Reshaping a minibinder for a bacterial PAS domain

The starting design is a 79-residue helical minibinder that lays its first helix across the strands of a bacterial PAS domain-containing protein.

Target: MDKPPSLGSVSTLPRRSATPASDYRRMVEAVEDYAIFMLDANGVILSWNRGAQRLKAYEADEIIGRHFSIFYPPELLARRWPEHELAVAVQVGKYEEEGWRLRKDGTRFWASVIITRIDGDQGQVLGFVKVTRDLTERQR

Starting binder: SSNFEVKAYLKMEFKAIMVVIKILAKDSENEEEVEKLIEKYGPKIDDLLDNFDPDNEEDEEKVQELFLKFVEKIFEILD

Predicted structure:
Amino acid sequence: MDKPPSLGSVSTLPRRSATPASDYRRMVEAVEDYAIFMLDANGVILSWNRGAQRLKAYEADEIIGRHFSIFYPPELLARRWPEHELAVAVQVGKYEEEGWRLRKDGTRFWASVIITRIDGDQGQVLGFVKVTRDLTERQR
Amino acid sequence: SSNFEVKAYLKMEFKAIMVVIKILAKDSENEEEVEKLIEKYGPKIDDLLDNFDPDNEEDEEKVQELFLKFVEKIFEILD
């Protein structure tokens, strides 16, 4: 098993070809409306769904293995904001905010960001899941 | 170490799906119903993933079948 399927880049949601207008199609569409990716404990990107590809404009094979700080504007990098967000998620279990993020072409979008800590069986931090929505159309 | 890494990744993916489902439930005012399903299916899926043998095709099928059933029920609520 070279790489397990991720939430949105591979069959995260089951497919059922024989079920017309099925609830599966609706679930797949809902998940793909959110930019969703997993991070290891160091902030390295492990997965990349179709919503993330649409929003941030990176293809999965060019972004997996990169650090998620690549999405942050320089002023947030100067404040070590990516590290801050993960530290809060480690300490509290979740981090939530709205803020500017970058697409591949350098354009900015106003994002709703939720970062959730993922724990292993012994309480160790395995990594994080990051869910992002584009709020730019709501003029933010 | 390979089996450990595969199990850890699958657990991360399952927990990531739980996060997404909770976000969707919040938007649809179905938080309590979704939480009940998570409480019902979550431990079962966790148990299967804990005992998962990557060399056993039947184990993979059991995990996929239970996960599919869980997702179907979530969508019945969120529709």

That first helix covers a largely hydrophobic patch, with salt bridges to the target's Asp121 and Arg133 on either side. The third helix leans against the target's Tyr24 and Met27. All structures and binding effects here are computed predictions, not measurements. Each step makes replacements in the parent, the best design so far.

1. What's the likely effect of M12F+A16L+L68Y? The binder's Met12 and Ala16 share the target's Met38, while Leu68 meets its Tyr24. Likely a loss in binding, so the parent stays. The binder shifts, Phe12 misses the target's Leu46 and Gly127, and Tyr68 moves to its Pro20. Three larger side chains may be too much to accommodate.

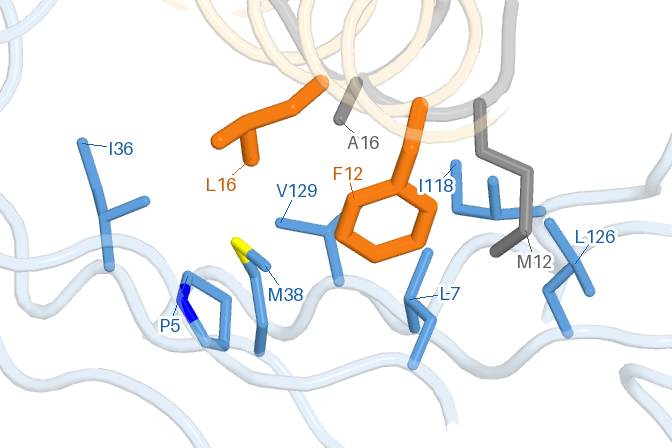
M12F and A16L near target Met38, Ile118 and Val129, with old side chains gray, new ones orange and target residues blue. These views use one predicted model apiece and draw its polar contacts as dashes; some don't hold up in repeat predictions, and the text doesn't count them.

2. Tighter or looser binding after L24T? The binder's Leu24 rests against the target's Tyr34. Looser, the prediction says. Threonine only grazes that ring, and the binder moves, losing contacts farther along the helix. A short, polar side chain probably cannot cover the aromatic surface.

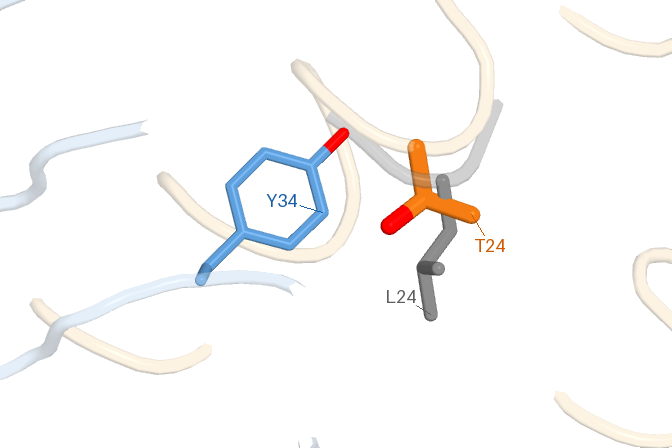
L24T beside target Tyr34.

3. Is F4R+M12F+L68E worth pursuing for binding? The binder's Phe4 has no lasting contact, Met12 sits among the target's Met38, Leu46, Ile118, Leu126 and Gly127, and Leu68 touches its Tyr24. Yes, it is predicted to bind better and becomes the parent. Phe12 keeps those neighbors, Arg4 stays free and Glu68 makes only glancing contact. The binder resettles, bringing Phe14 to the target's Tyr24 and Ile17 to its Val28. That added packing may explain the gain, though no single replacement can claim it.

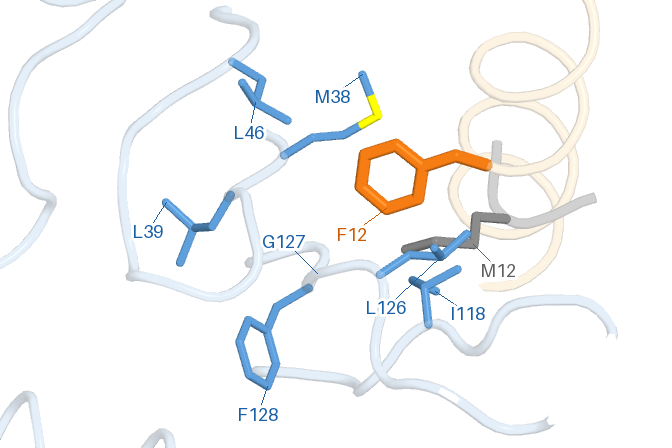
M12F among target Met38, Leu46, Ile118 and Leu126.

4. What happens to binding with V6P+L24F+E68L? The binder's Val6 is out of contact, Leu24 meets the target's Tyr34, and Glu68 skims its residues 20 to 23. Nothing really; predicted binding is roughly unchanged, and the parent stays. Phe24 also reaches the target's Val31 and Ile36, but the binder's Phe14 and Asp27 lose packing contacts. Gains and losses may cancel.

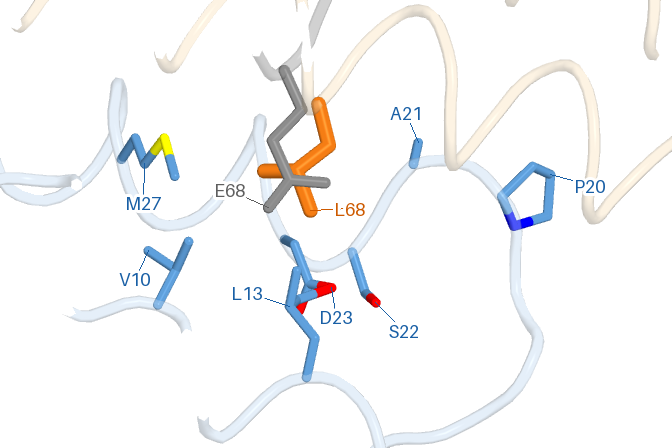
E68L near target Val10, Asp23 and Met27.

5. Would V19Y outcompete the parent for the target? The binder's Val19 lies against the target's Thr116 and Val129. No, it is predicted to lose by a wide margin. Tyr19 trades Val129 for the target's Ile118, and the binder's Ala16 also loses Val129. The bulky ring probably displaces the helix.

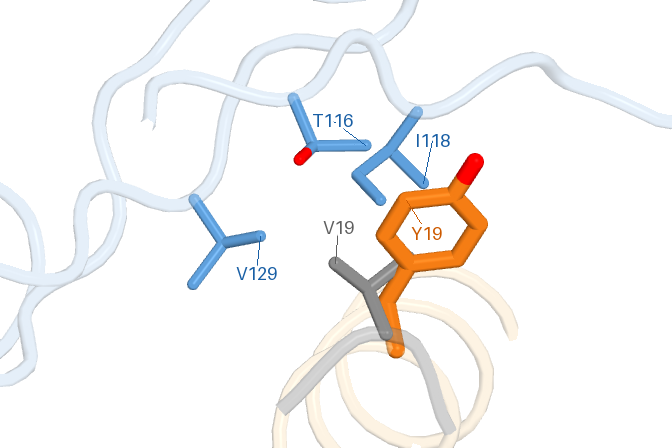
V19Y with target Thr116, Ile118 and Val129.

6. What's the likely effect of K11I? The binder's Lys11 forms a salt bridge with the target's Asp121. Likely a gain in binding, and Ile11 is carried forward. It nestles against the same aspartate. An exposed salt bridge is often worth little because water competes for both charges, so a compact nonpolar contact may serve better.

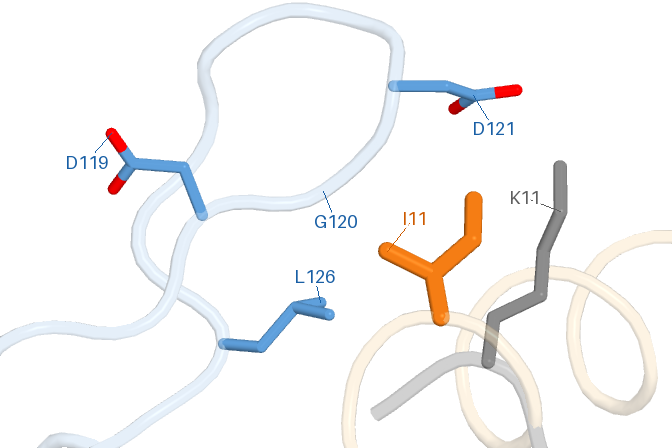
K11I beside target Asp121 and Leu126.

7. Tighter or looser binding after A16P? The binder's Ala16 faces the target's Met38 and Val129. Much looser, as modelled. Pro16 keeps both and adds the target's Ile118, so the contacts hardly explain the drop. Proline lacks the backbone NH needed for helical hydrogen bonding and probably strains this central stretch.

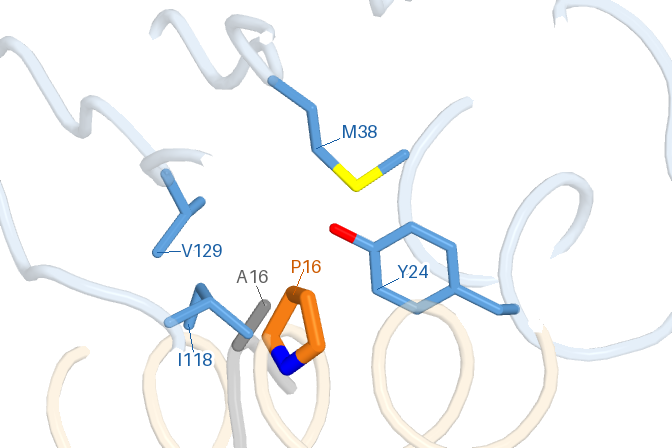
A16P with target Met38, Ile118 and Val129.

8. Is L10A+I11V+F75M worth pursuing for binding? The binder's Leu10 brushes the target's Tyr24, Ile11 meets its Asp121, and Phe75 covers its Met27, Val28 and Val31. No, it is expected to bind worse. Ala10 finds the target's Pro20, but Val11 scarcely reaches Asp121 and Met75 keeps only Met27. The binder's Lys7 also loses a salt bridge to Asp121. Thinner packing at both sites is a plausible cause.

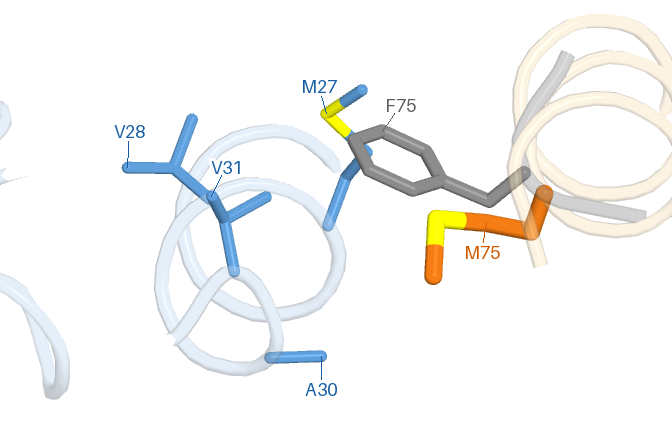
F75M near target Met27, Val28 and Val31.

9. What happens to binding with A16I+E68K+E72A? The binder's Ala16 meets the target's Met38 and Val129, Glu68 touches its Tyr24 near the like-charged Asp23, and Glu72 rests on its Met27. Predicted binding gets far weaker. Ile16 adds the target's Ile118, but Lys68 forms no salt bridge, Ala72 loses contact and the binder shifts. Crowding at position 16 and a loosened third helix could both contribute.

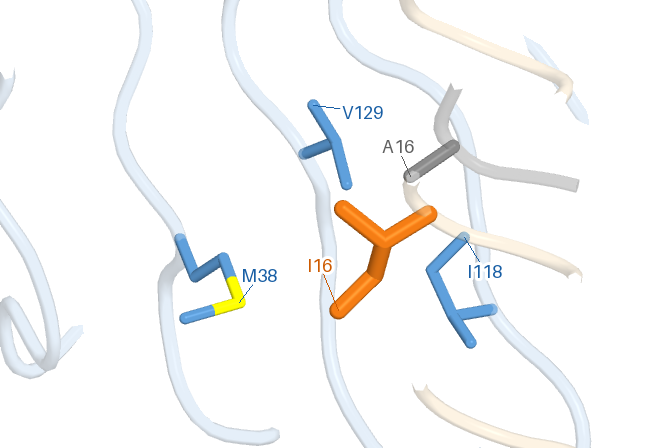
A16I against target Met38, Ile118 and Val129.

10. Would Y9S+K15R+A16S outcompete the parent? The binder's Tyr9 touches the target's Arg16, Lys15 lies on its Ile118 and hydrogen-bonds to its Asp119 backbone, and Ala16 faces its Met38 and Val129. Yes, it is predicted to, and it becomes the parent. Ser9 meets the target's Leu13 and Pro14, while Ser16 keeps alanine's partners. Arg15 gives up Ile118 but bonds to the backbone of both Asp119 and Gly120. Arginine's several hydrogen-bond donors may suit that loop, though its share of the gain is unknown.

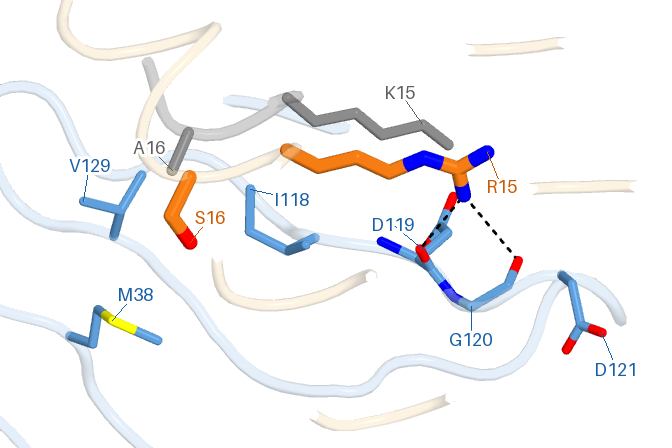
K15R and A16S near target Met38, Asp119, Gly120 and Val129.

11. What's the likely effect of I17L? The binder's Ile17 spans the target's Tyr24 and Val28. Likely a loss in binding. Leu17 keeps only Tyr24, and the binder moves, pulling its Phe14 off that ring. With these neighbors, isoleucine's branching seems to fit the target's helix better.

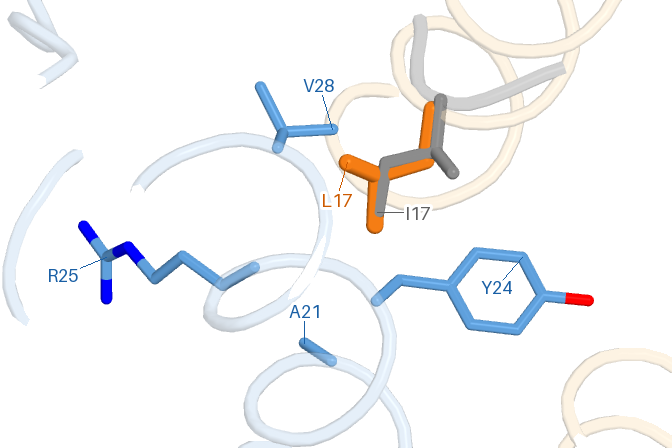
I17L beside target Tyr24 and Val28.

12. Tighter or looser binding after S9Y+F12L+I17L? The binder's Ser9 meets the target's Leu13 and Pro14, Phe12 fills the pocket by its Met38, and Ile17 touches its Tyr24 and Val28. Neither, really, in the prediction, so the parent stays. Tyr9 reaches Met38, while Leu12 loses the target's Leu46 and Phe128. Leu17 holds Val28 this time, suggesting that its cost depends on the surrounding residues.

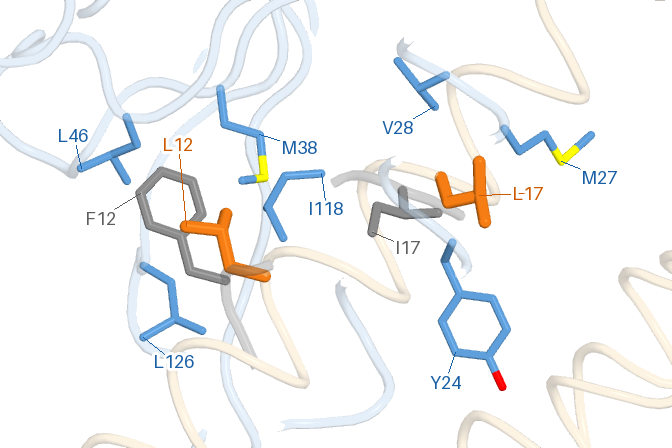
F12L and I17L with target Tyr24, Val28, Met38 and Leu46.

13. Is E13L+V19A+Q64D worth pursuing for binding? The binder's Glu13 pairs with the target's Arg25, Val19 meets its Thr116 and Val129, and Gln64 has no regular partner. No, computed binding is worse. Leu13 and Asp64 find the target's Ala21 and Pro20, but the salt bridge is gone and Ala19 falls short of Val129. Either loss could be responsible.

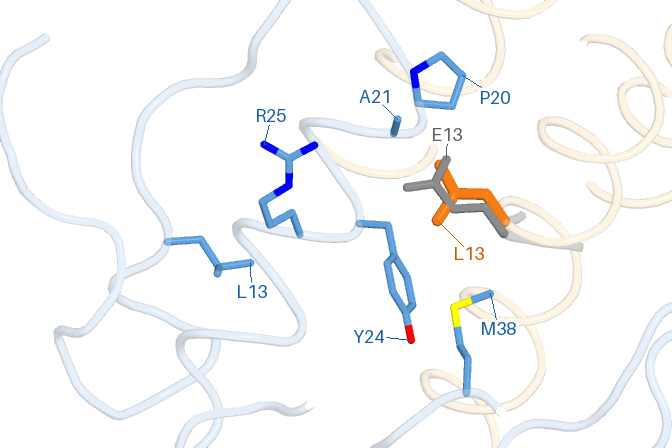
E13L near target Ala21 and Arg25.

14. What happens to binding with S9N+V19I+D27E? The binder's Ser9 touches the target's Leu13 and Pro14, Val19 its Thr116 and Val129, and Asp27 bonds to its Tyr34 and Arg133. Predicted binding gets weaker. Ile19 keeps its partners, but Asn9 only brushes Leu13, and Glu27 retains the salt bridge without the hydrogen bond to Tyr34. The longer side chains may fit these sites less neatly.

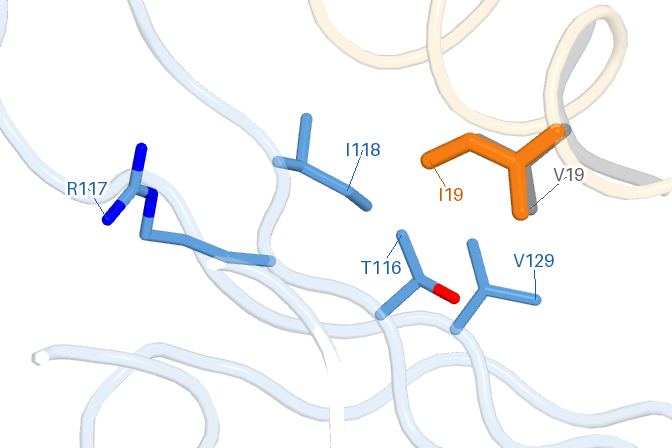
V19I beside target Thr116 and Val129.

15. Would R4Q+S9A+D50K outcompete the parent? The binder's Arg4 is free, Ser9 meets the target's Leu13 and Pro14, and Asp50 skims its Asp121. No, it is expected to lose. Gln4 stays free, Ala9 slips from Pro14, and Lys50 gains no salt bridge. The binder shifts and sheds contacts with the target's Val28 and Val129, for no obvious local reason.

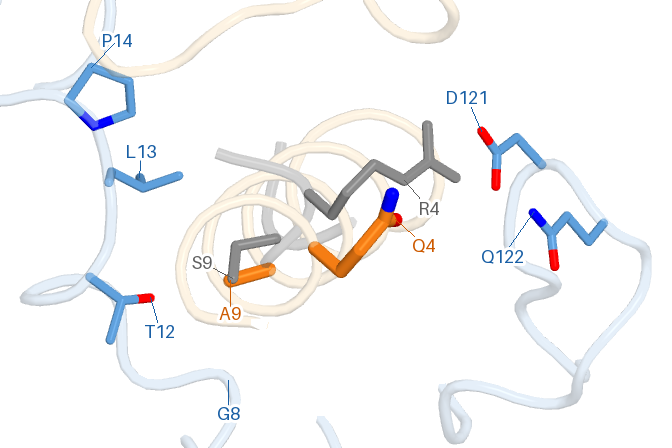
S9A and R4Q with target Thr12, Leu13, Pro14 and Asp121.

16. What's the likely effect of I11L+F12Q+R15I? The binder's Ile11 touches the target's Asp121 and Leu126, Phe12 occupies the pocket, and Arg15 holds its Asp119 and Gly120 backbone. Likely a large loss in binding. The variant cannot be placed reliably on the target, so its contacts are unknown. Polar glutamine probably suits the greasy pocket poorly, and isoleucine's side chain cannot make arginine's hydrogen bonds.

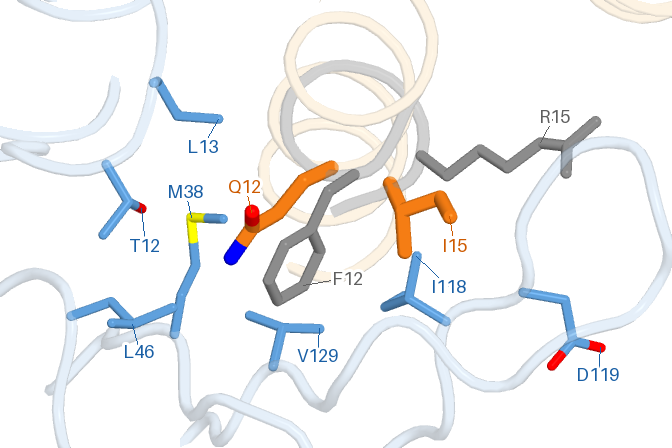
F12Q and R15I laid onto the parent's pose, near target Met38, Leu46, Ile118 and Asp119.

17. Tighter or looser binding after S16V+D50G+E68R? The binder's Ser16 faces the target's Met38 and Val129, while Asp50 and Glu68 only graze the target. Looser, by prediction. Val16 adds the target's Ile118, Gly50 makes no contact and Arg68 merely brushes its Asp23 and Tyr24. The binder shifts, and Phe12 loses the target's Phe128. Crowding at position 16 is again plausible, though glycine may also weaken the second helix.

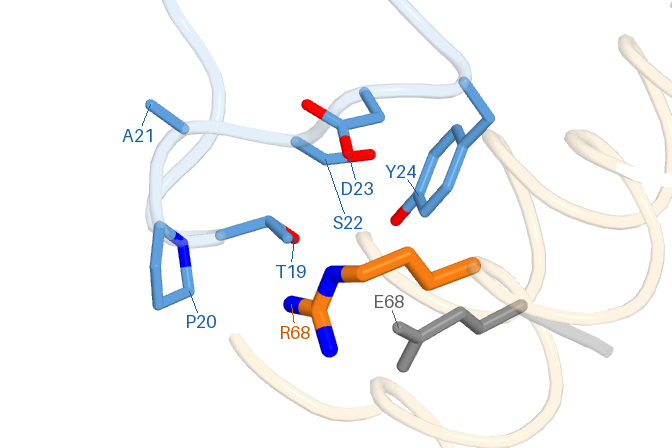
E68R near target Asp23 and Tyr24.

The best design comes from step 10. It carries F4R+Y9S+K11I+M12F+K15R+A16S+L68E and is predicted to bind far better than the start, with a confidently modelled interface.

Final binder: SSNREVKASLIFEFRSIMVVIKILAKDSENEEEVEKLIEKYGPKIDDLLDNFDPDNEEDEEKVQELFEKFVEKIFEILD

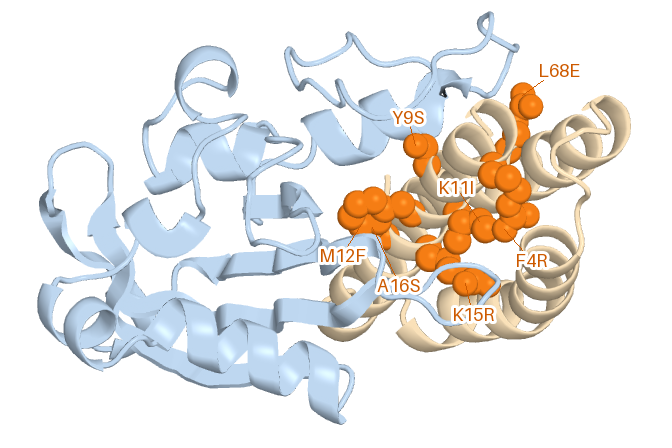
The final complex, with the target pale blue, the binder pale orange and side chains changed from the start as orange spheres.

The predictions favor a first helix that lies close against the target's strands. Binder position 12 needs a large hydrophobic side chain, such as phenylalanine, for the pocket around the target's Met38, Leu46 and Ile118. Position 16 seems to need a small one, alanine or serine, and position 19 does best with valine. Isoleucine is favored at 11 and 17, and a sizable hydrophobe at 24 covers the target's Tyr34. On the third helix, Phe75 supports the contact with the target's Met27.

Around this core, the favored design places Arg15 on the target's Asp119 and Gly120 backbone, Glu13 against its Arg25, and Asp27 by its Tyr34 and Arg133, though none of these is tested alone. The predictions argue against proline or bulk at binder position 16, tyrosine at 19, and polar side chains at 12 or 24. Positive charges at 50 or 68 bring no predicted benefit in the combinations tried, despite the target's nearby aspartates.